# Side-chain swaps in a minibinder against SpoIIAA-like

The target is the SpoIIAA-like protein from Pontibacter.

Target sequence: MKNIYFKNPFVSLYYDKALKIGGAEWQGELQGAEFREAVLLCLYLIDRFELKGWLGDNRKMKSVAPADLQWSMEVFVPQLVESPLLRLANLPSEHEENRQAIDSMVDKCNGSGQQLAIRNFEEKEEAMAWLQEPWEEEKERSSTQQKASQKNALS

Starting binder: MDLAKYKIRISEDSYLKISLDENGNVYIEYIRSGPTDEDFPSLKVTIELIDELSDVEDDLSPETLKEIMEKFSDDYEVEELEV

In silico complex, binder last:
């Protein structure tokens, strides 16, 4: 199976159907139609191919426009929590405001009571190794927590 | 080294560029030269293309990519580019 890469001005996306891992390398000052399209494409890949691991490479991300951050919180986070995804590895941005924006999204995910494991890494190789760890036991735990997460208004 | 390249028109001012390299990797790039009024200008076409590419069981060849592009030419303006 070969790799498929999508790119636009803000993102490079890939997925590996055999490994069940996908990823996005973000860059620049994220805003507008191309940003939102890329976010929806990430969600599509995760759901369509039942990806279990995702690498968010934010190291070259400079900013997210406030309107687009709000949109992401309202659209991206709820769909991510309900997706088949089990592990999300982040490579944090060097820009403070961007790290704060990502932290807000992570906090919203964790507040839902779901078992999606989210970790920050400084090295891509470490993140990829973690995403590839055996996960059968974590898969069962995540399925149980996904049922609980569907009632996140009770958390 | 690209083995094949194609262009699928999205709008008057935008298109998807598709290339296949010698390692079997497929690159899909959304390119626009002007503003867009649509919220998700390339999403539908990109999803359809990814579905077709992901269903190929063997390594993607220039011949198989050509067959996929011919299917897309039923609904979209497709142009083969010089490699």
């Amino acid at each position: 199976m070969k790799n498929i890469y999508f790119k636009n001005p803000f993102v490079s996306l890939y997925y590996d159907k055999a490994l069940k891992i996908g990823g996005a390398e973000w860059q620049g000052e994220l805003q507008g139609a191309e940003f939102r399209e890329a976010v929806l494409l990430c969600l599509y890949l995760i759901d369509r191919f039942e990806l279990k691991g995702w690498l968010g490479d934010n190291r070259k991300m400079k900013s997210v426009a406030p309107a687009d951050l709000q949109w992401s919180m309202e659209v991206f986070v709820p769909q991510l929590v309900e997706s088949p995804l089990l592990r999300l590895a982040n490579l944090p941005s060097e820009h403070e405001e961007n790290r704060q924006a990502i932290d807000s999204m992570v906090d919203k995910c964790n507040g839902s009571g779901q078992q999606l494991a989210i970790r920050n890494f400084e090295e891509k190789e470490e993140a990829m190794a973690w995403l590839q760890e055996p996960w059968e036991e974590e898969k069962e735990r995540s399925s149980t927590q996904q049922k609980a997460s569907q009632k996140n208004a009770l958390s | 080294m690209d083995l094949a390249k194609y262009k699928i028109r999205i709008s008057e001012d935008s298109y998807l560029k598709i290339s296949l390299d010698e390692n079997g990797n497929v690159y899909i790039e959304y390119i626009r030269s002007g503003p867009t009024d649509e919220d998700f200008p390339s999403l539908k076409v990109t999803i359809e293309l990814i579905d077709e590419l992901s269903d190929v069981e063997d390594d993607l060849s220039p011949e198989t990519l050509k067959e996929i592009m011919e299917k897309f030419s039923d609904d979209y303006e497709v142009e083969e580019l010089e490699v």

All structures and outcomes described here are computed predictions, and none has been measured experimentally.

(1) The E29Y/L43F mutant is predicted to bind the target about as well as the starting design, which remains the current lead. On binder strand 3, Tyr29 lies against target Lys7 as the glutamate did. In helix 1, Phe43 keeps leucine's backbone hydrogen bond to target Glu37 and its packing with Glu37, Leu40 and Leu41. The larger rings find no new partners, which may explain the even result.

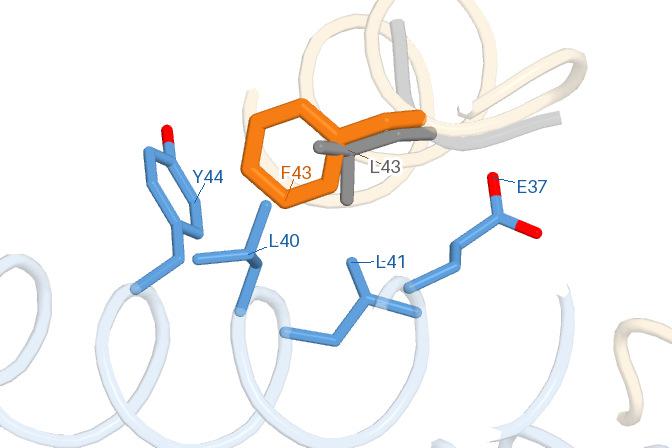
L43F beside target Glu37, Leu40, Leu41 and Tyr44, with the old side chain gray, the new one orange and target residues blue. In every panel, a dashed line is a polar contact in that particular model; the text follows the consensus of the predictions, so the two can differ.

(2) Carrying N25W, S54I and D59A, the binder is predicted to bind far worse than the current lead. On strand 3, Trp25 loses asparagine's contact with target Tyr5, and neighboring binder Val26 loses its backbone pairing with target Asn3. In helix 1, Ile54 still meets target Phe49 but lacks the backbone hydrogen bond to Lys17, while binder loop residue Ala59 only grazes target Lys2. Fraying of the paired strands is one plausible cause.

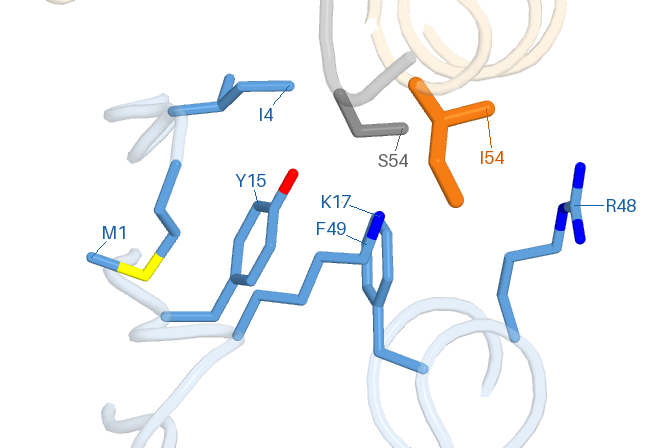
S54I near target Tyr15, Lys17, Arg48 and Phe49.

(3) In terms of predicted binding, Y27F/S54D is an improvement over the current lead. Phe27 on strand 3 rests on target Tyr5 as tyrosine did, so the hydroxyl seems dispensable. Binder Asp54 stays against target Phe49 and trades serine's backbone hydrogen bond to Lys17 for salt bridges with Lys17 and Arg48. Binder Val56 also gains a backbone hydrogen bond to target Lys2. A carboxylate suits this basic patch, although neither swap is tested alone. Both are carried forward.

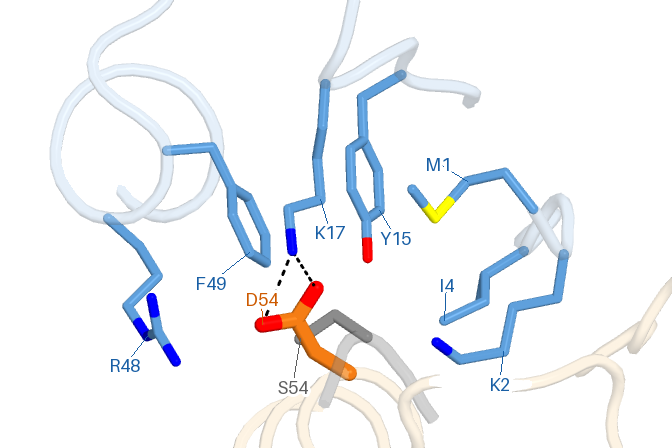
S54D near target Lys2, Tyr15, Lys17, Arg48 and Phe49.

(4) For S14V/K44P/I47K, modelled binding is higher than for the current lead. In helix 1, Lys47 replaces isoleucine against target Tyr44, where its long chain could cover the ring and leave the charge solvated. Binder positions 14 (strand 2) and 44 make no lasting target contact before or after, though proline may steady the first turn of the helix. Binder Tyr30 gains contact with target Pro9 and a hydrogen bond to Glu34, while binder Asp54 exchanges its salt bridge with target Arg48 for a hydrogen bond to Tyr15. The contacts single out no swap, and all three join the current lead.

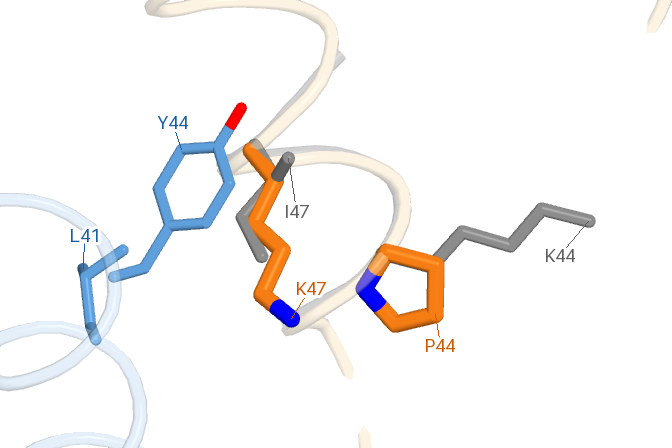
I47K and K44P with target Leu41 and Tyr44.

(5) Within the binder, the Y30S/T46I change decreases predicted affinity relative to the current lead. Ser30 on strand 3 keeps the backbone pairing with target Lys7 and contact with Phe6, but is too short to follow tyrosine to Asn8, Pro9 and Glu34. Ile46 in helix 1 touches target Phe6 and Leu41 just as threonine did. Loss of the ring is the more visible cost, but either swap may contribute.

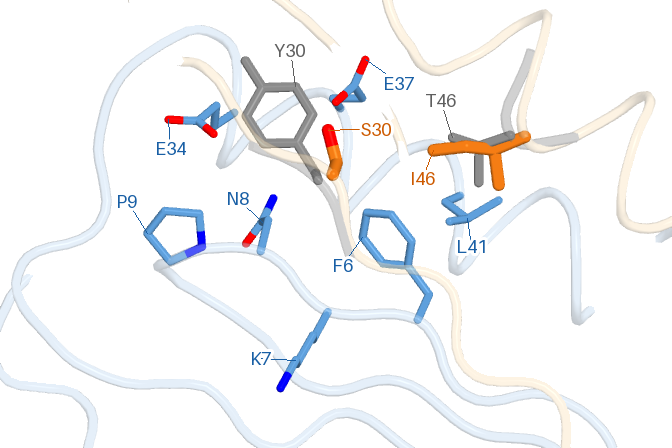
Y30S and T46I with target Phe6, Asn8, Pro9, Glu34 and Leu41.

(6) The computed effect of Y30S/D39E/F40P on binding is strongly unfavorable against the current lead. Binder Ser30 again gives up target Asn8, Pro9 and Glu34. In the loop before helix 1, Phe40 spans target Arg36, Glu37 and Leu40, whereas proline reaches only Glu37, and binder Ser42 loses its backbone hydrogen bond to that glutamate. Binder residue 39 merely brushes target Ala33 with either acidic side chain.

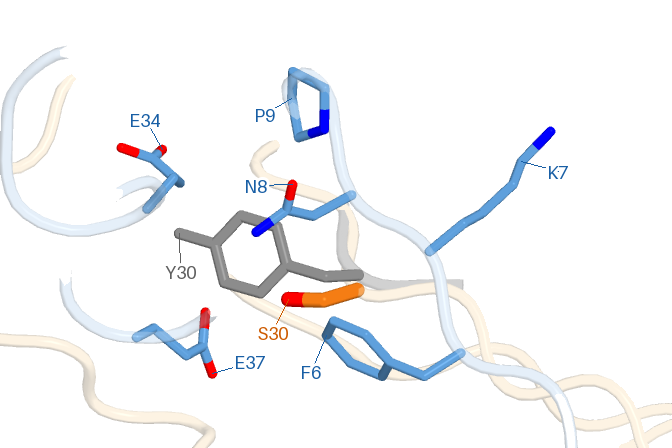
Y30S with target Phe6, Lys7, Asn8, Pro9 and Glu34.

(7) The Y30S/F40P mutant is predicted to bind far less avidly than the current lead, so a large drop does not require D39E. Binder Ser30 sheds the same contacts as before, and Pro40 hardly reaches target Glu37. The backbones of binder Ser42 and Leu43 both lose their hydrogen bonds to that residue. Removing both rings appears to loosen the hold on this stretch of the target helix.

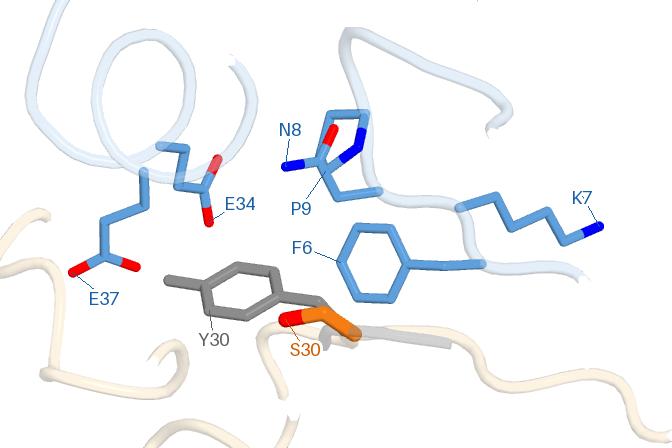
Y30S beside target Phe6, Asn8, Pro9, Glu34 and Glu37.

(8) Carrying D37S, F40P and T46I, the binder is expected to bind worse than the current lead. In the binder loop, Ser37 skims target Ala33, where aspartate had no stable contact, and Pro40 keeps target Glu37 but loses Arg36 and Leu40. Binder Ile46 retains threonine's partners. Tyr30 is intact in this binder, which may be why the decline is milder than in mutants 6 and 7.

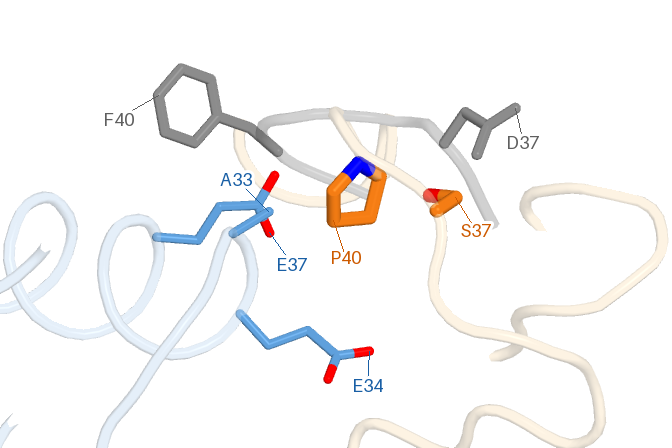
F40P and D37S with target Ala33, Glu34 and Glu37, the old binder superimposed on the new pose.

(9) In terms of predicted binding, N25S/F40N/L53D is a large step backward from the current lead. The mutant cannot be placed reliably on the target, so only the old contacts offer clues. In the lead, binder Asn25 meets target Tyr5, binder Phe40 covers part of the target helix, and Leu53 of helix 1 sits against target Ile4. Polar replacements for the phenylalanine and leucine plausibly remove hydrophobic support at separate parts of the interface.

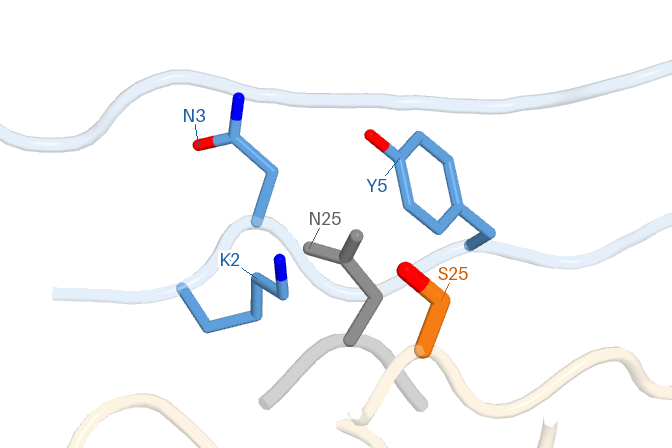
N25S with target Lys2, Asn3 and Tyr5.

(10) For E29G/E38Y, computed binding is much lower than for the current lead. Gly29 all but loses glutamate's contact with target Lys7, while loop residue 38 goes from grazing target Ala33 to lying against Arg36. Binder Tyr30 loses target Pro9 and its hydrogen bond to Glu34, and the salt bridge from binder Arg32 moves from target Glu34 to Glu37. Glycine is a poor strand former and may unsettle strand 3.

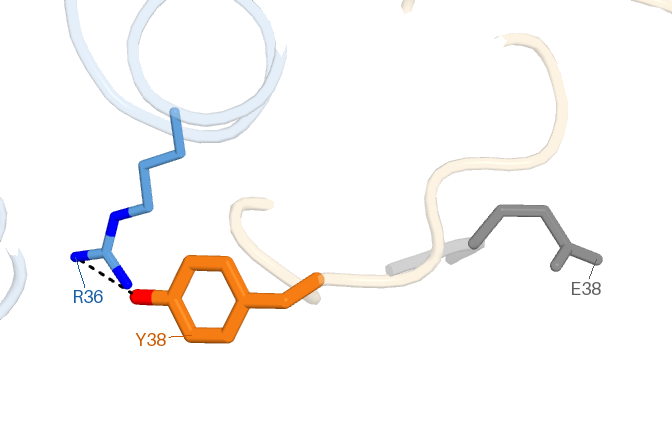
E38Y with target Arg36, the old binder superimposed on the new pose.

(11) The V26F/Y30F change sharply decreases modelled affinity compared with the current lead. On strand 3, Phe26 preserves the backbone pairing with target Asn3 and Tyr5 and adds contact with Ile4. Binder Phe30 still meets target Phe6, Asn8 and Glu34, but loses Pro9 and has no hydroxyl to offer Glu34. Binder Asp54 also loses its hydrogen bond to target Tyr15. The missing hydroxyl, the added bulk at 26, or both could be responsible.

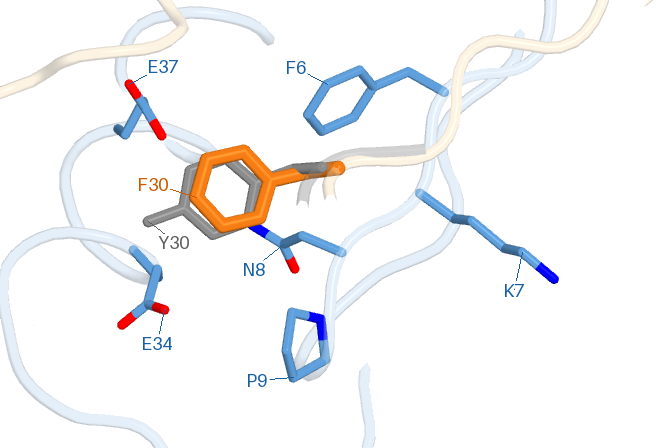
Y30F with target Phe6, Asn8, Pro9 and Glu34.

(12) For N25Y/E38I, the predicted effect on binding is unfavorable relative to the current lead. Binder Tyr25 lies on target Asn3 instead of Tyr5, and Ile38 in the loop gives up a faint contact with target Ala33. Binder Leu53 loses its backbone hydrogen bond to target Lys2, and binder Asp55 its salt bridge with target Arg48, suggesting that helix 1 sits slightly differently.

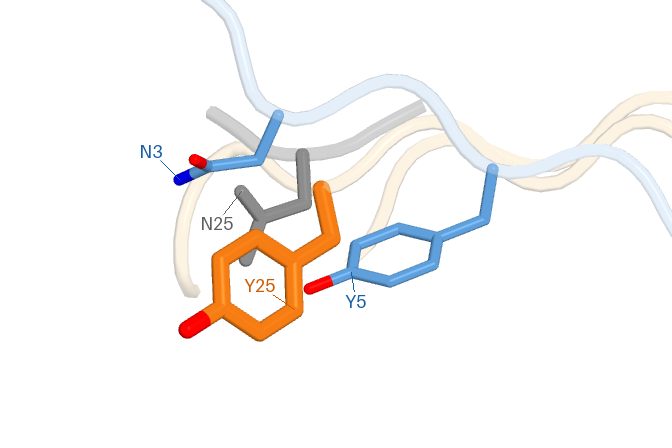
N25Y with target Asn3 and Tyr5.

(13) The D39N/L43F/K47L mutant is predicted to bind less avidly than the current lead. Each binder position keeps its target partners: Asn39 brushes Ala33, Phe43 meets Glu37, Leu40 and Leu41, and Leu47 rests on Tyr44. The contacts therefore do not explain the decline. Because L43F is tolerated in mutant 1, the other swaps are the likelier causes, although the background differs.

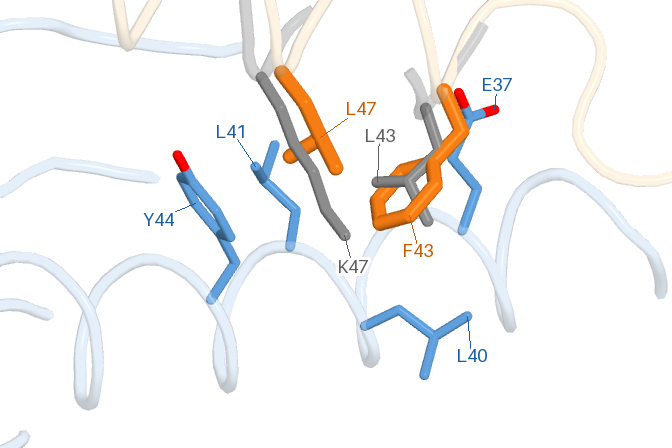
L43F and K47L with target Glu37, Leu40, Leu41 and Tyr44.

(14) Carrying N25L, I28Y and V56D, the binder is predicted to bind far worse than the current lead. Binder residue 25 shifts from target Tyr5 to Asn3, while loop residue Asp56 keeps the backbone hydrogen bond to target Lys2. On strand 3, Tyr28 retains the backbone pairing and contact with target Phe6, and adds Ile4. Binder Tyr30, however, pulls away from target Pro9 and Glu34, perhaps displaced by the new ring on the same face of the strand.

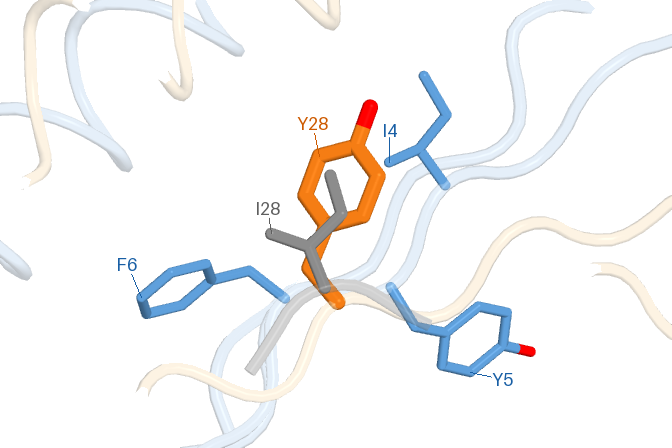
I28Y with target Ile4, Tyr5 and Phe6.

(15) In terms of expected binding, S19T/T46I is a step backward from the current lead. Position 19 on strand 2 has no lasting target contact either way, and Ile46 keeps target Phe6 and Leu41. Binder Leu53 and Asp54 lose hydrogen bonds to target Lys2 and Tyr15, respectively, although salt bridges form nearby. Every mutant containing T46I fares worse, hinting that threonine fits better, but the swap is never isolated.

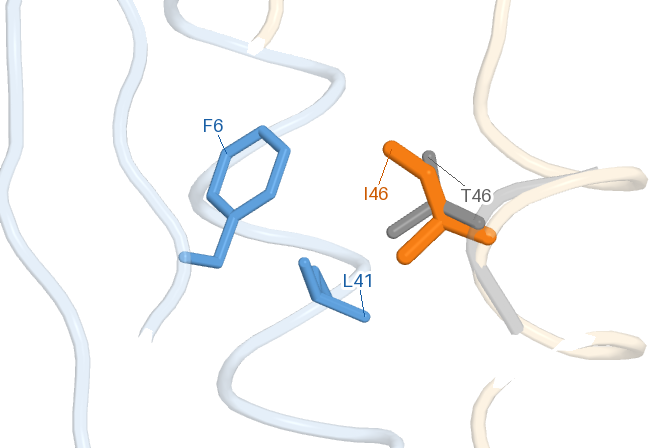
T46I with target Phe6 and Leu41.

(16) For F40P/V56I, predicted binding is lower than for the current lead. Binder Ile56 preserves valine's backbone hydrogen bond to target Lys2. Binder Pro40 keeps target Glu37 but moves from Arg36 and Leu40 to Ala33 and Glu34, and binder Ser42 loses its backbone hydrogen bond to target Glu37. Even with new partners, proline seems unable to replace the broad aromatic surface.

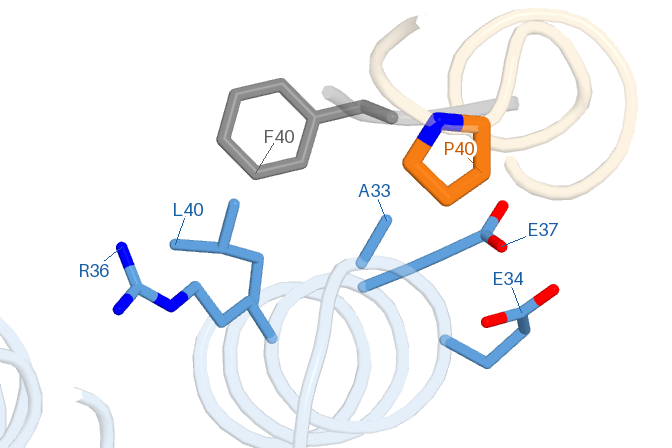
F40P with target Ala33, Glu34, Arg36, Glu37 and Leu40.

The best design overall is mutant 4, which carries S14V, Y27F, K44P, I47K and S54D. It is predicted to bind far better than the starting design, and its interface is modelled with confidence.

Final binder: MDLAKYKIRISEDVYLKISLDENGNVFIEYIRSGPTDEDFPSLPVTKELIDELDDVEDDLSPETLKEIMEKFSDDYEVEELEV

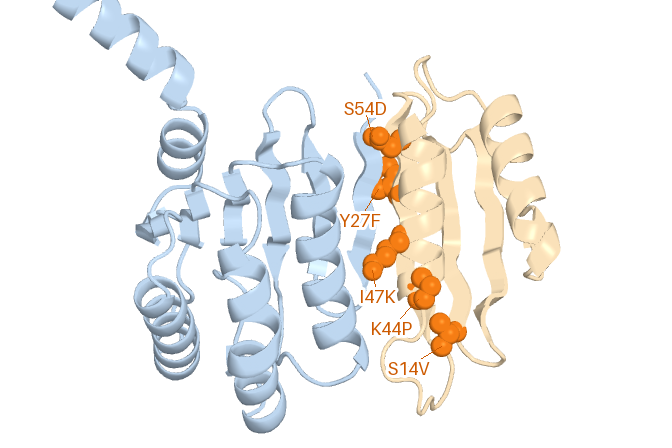
The whole final complex, with the target pale blue, the binder pale orange and side chains that differ from the start as orange spheres.

The predictions favor a binder strand that pairs through the backbones of residues 26, 28 and 30 with target Asn3, Tyr5 and Lys7. They favor tyrosine at binder position 30, whose ring and hydroxyl link target Phe6 and Glu34, and phenylalanine at 40 to cover target Arg36, Glu37 and Leu40. The backbones of binder residues 42 and 43 also hold target Glu37.

Along the binder helix, the favored design places hydrophobic side chains at 43, 50 and 53, threonine at 46, and lysine at 47 against target Tyr44, with proline in the first turn. Binder aspartates at 51, 54 and 55 complement target Lys17 and Arg48.

The predictions disfavor shrinking binder residues 30 and 40, especially together. Mutants with glycine at 29, aromatic rings at 26 or 28, isoleucine at 46, aspartate at 53 or a replacement for Asn25 also fare poorly. Since every mutant combines swaps, these preferences at individual positions remain inferences.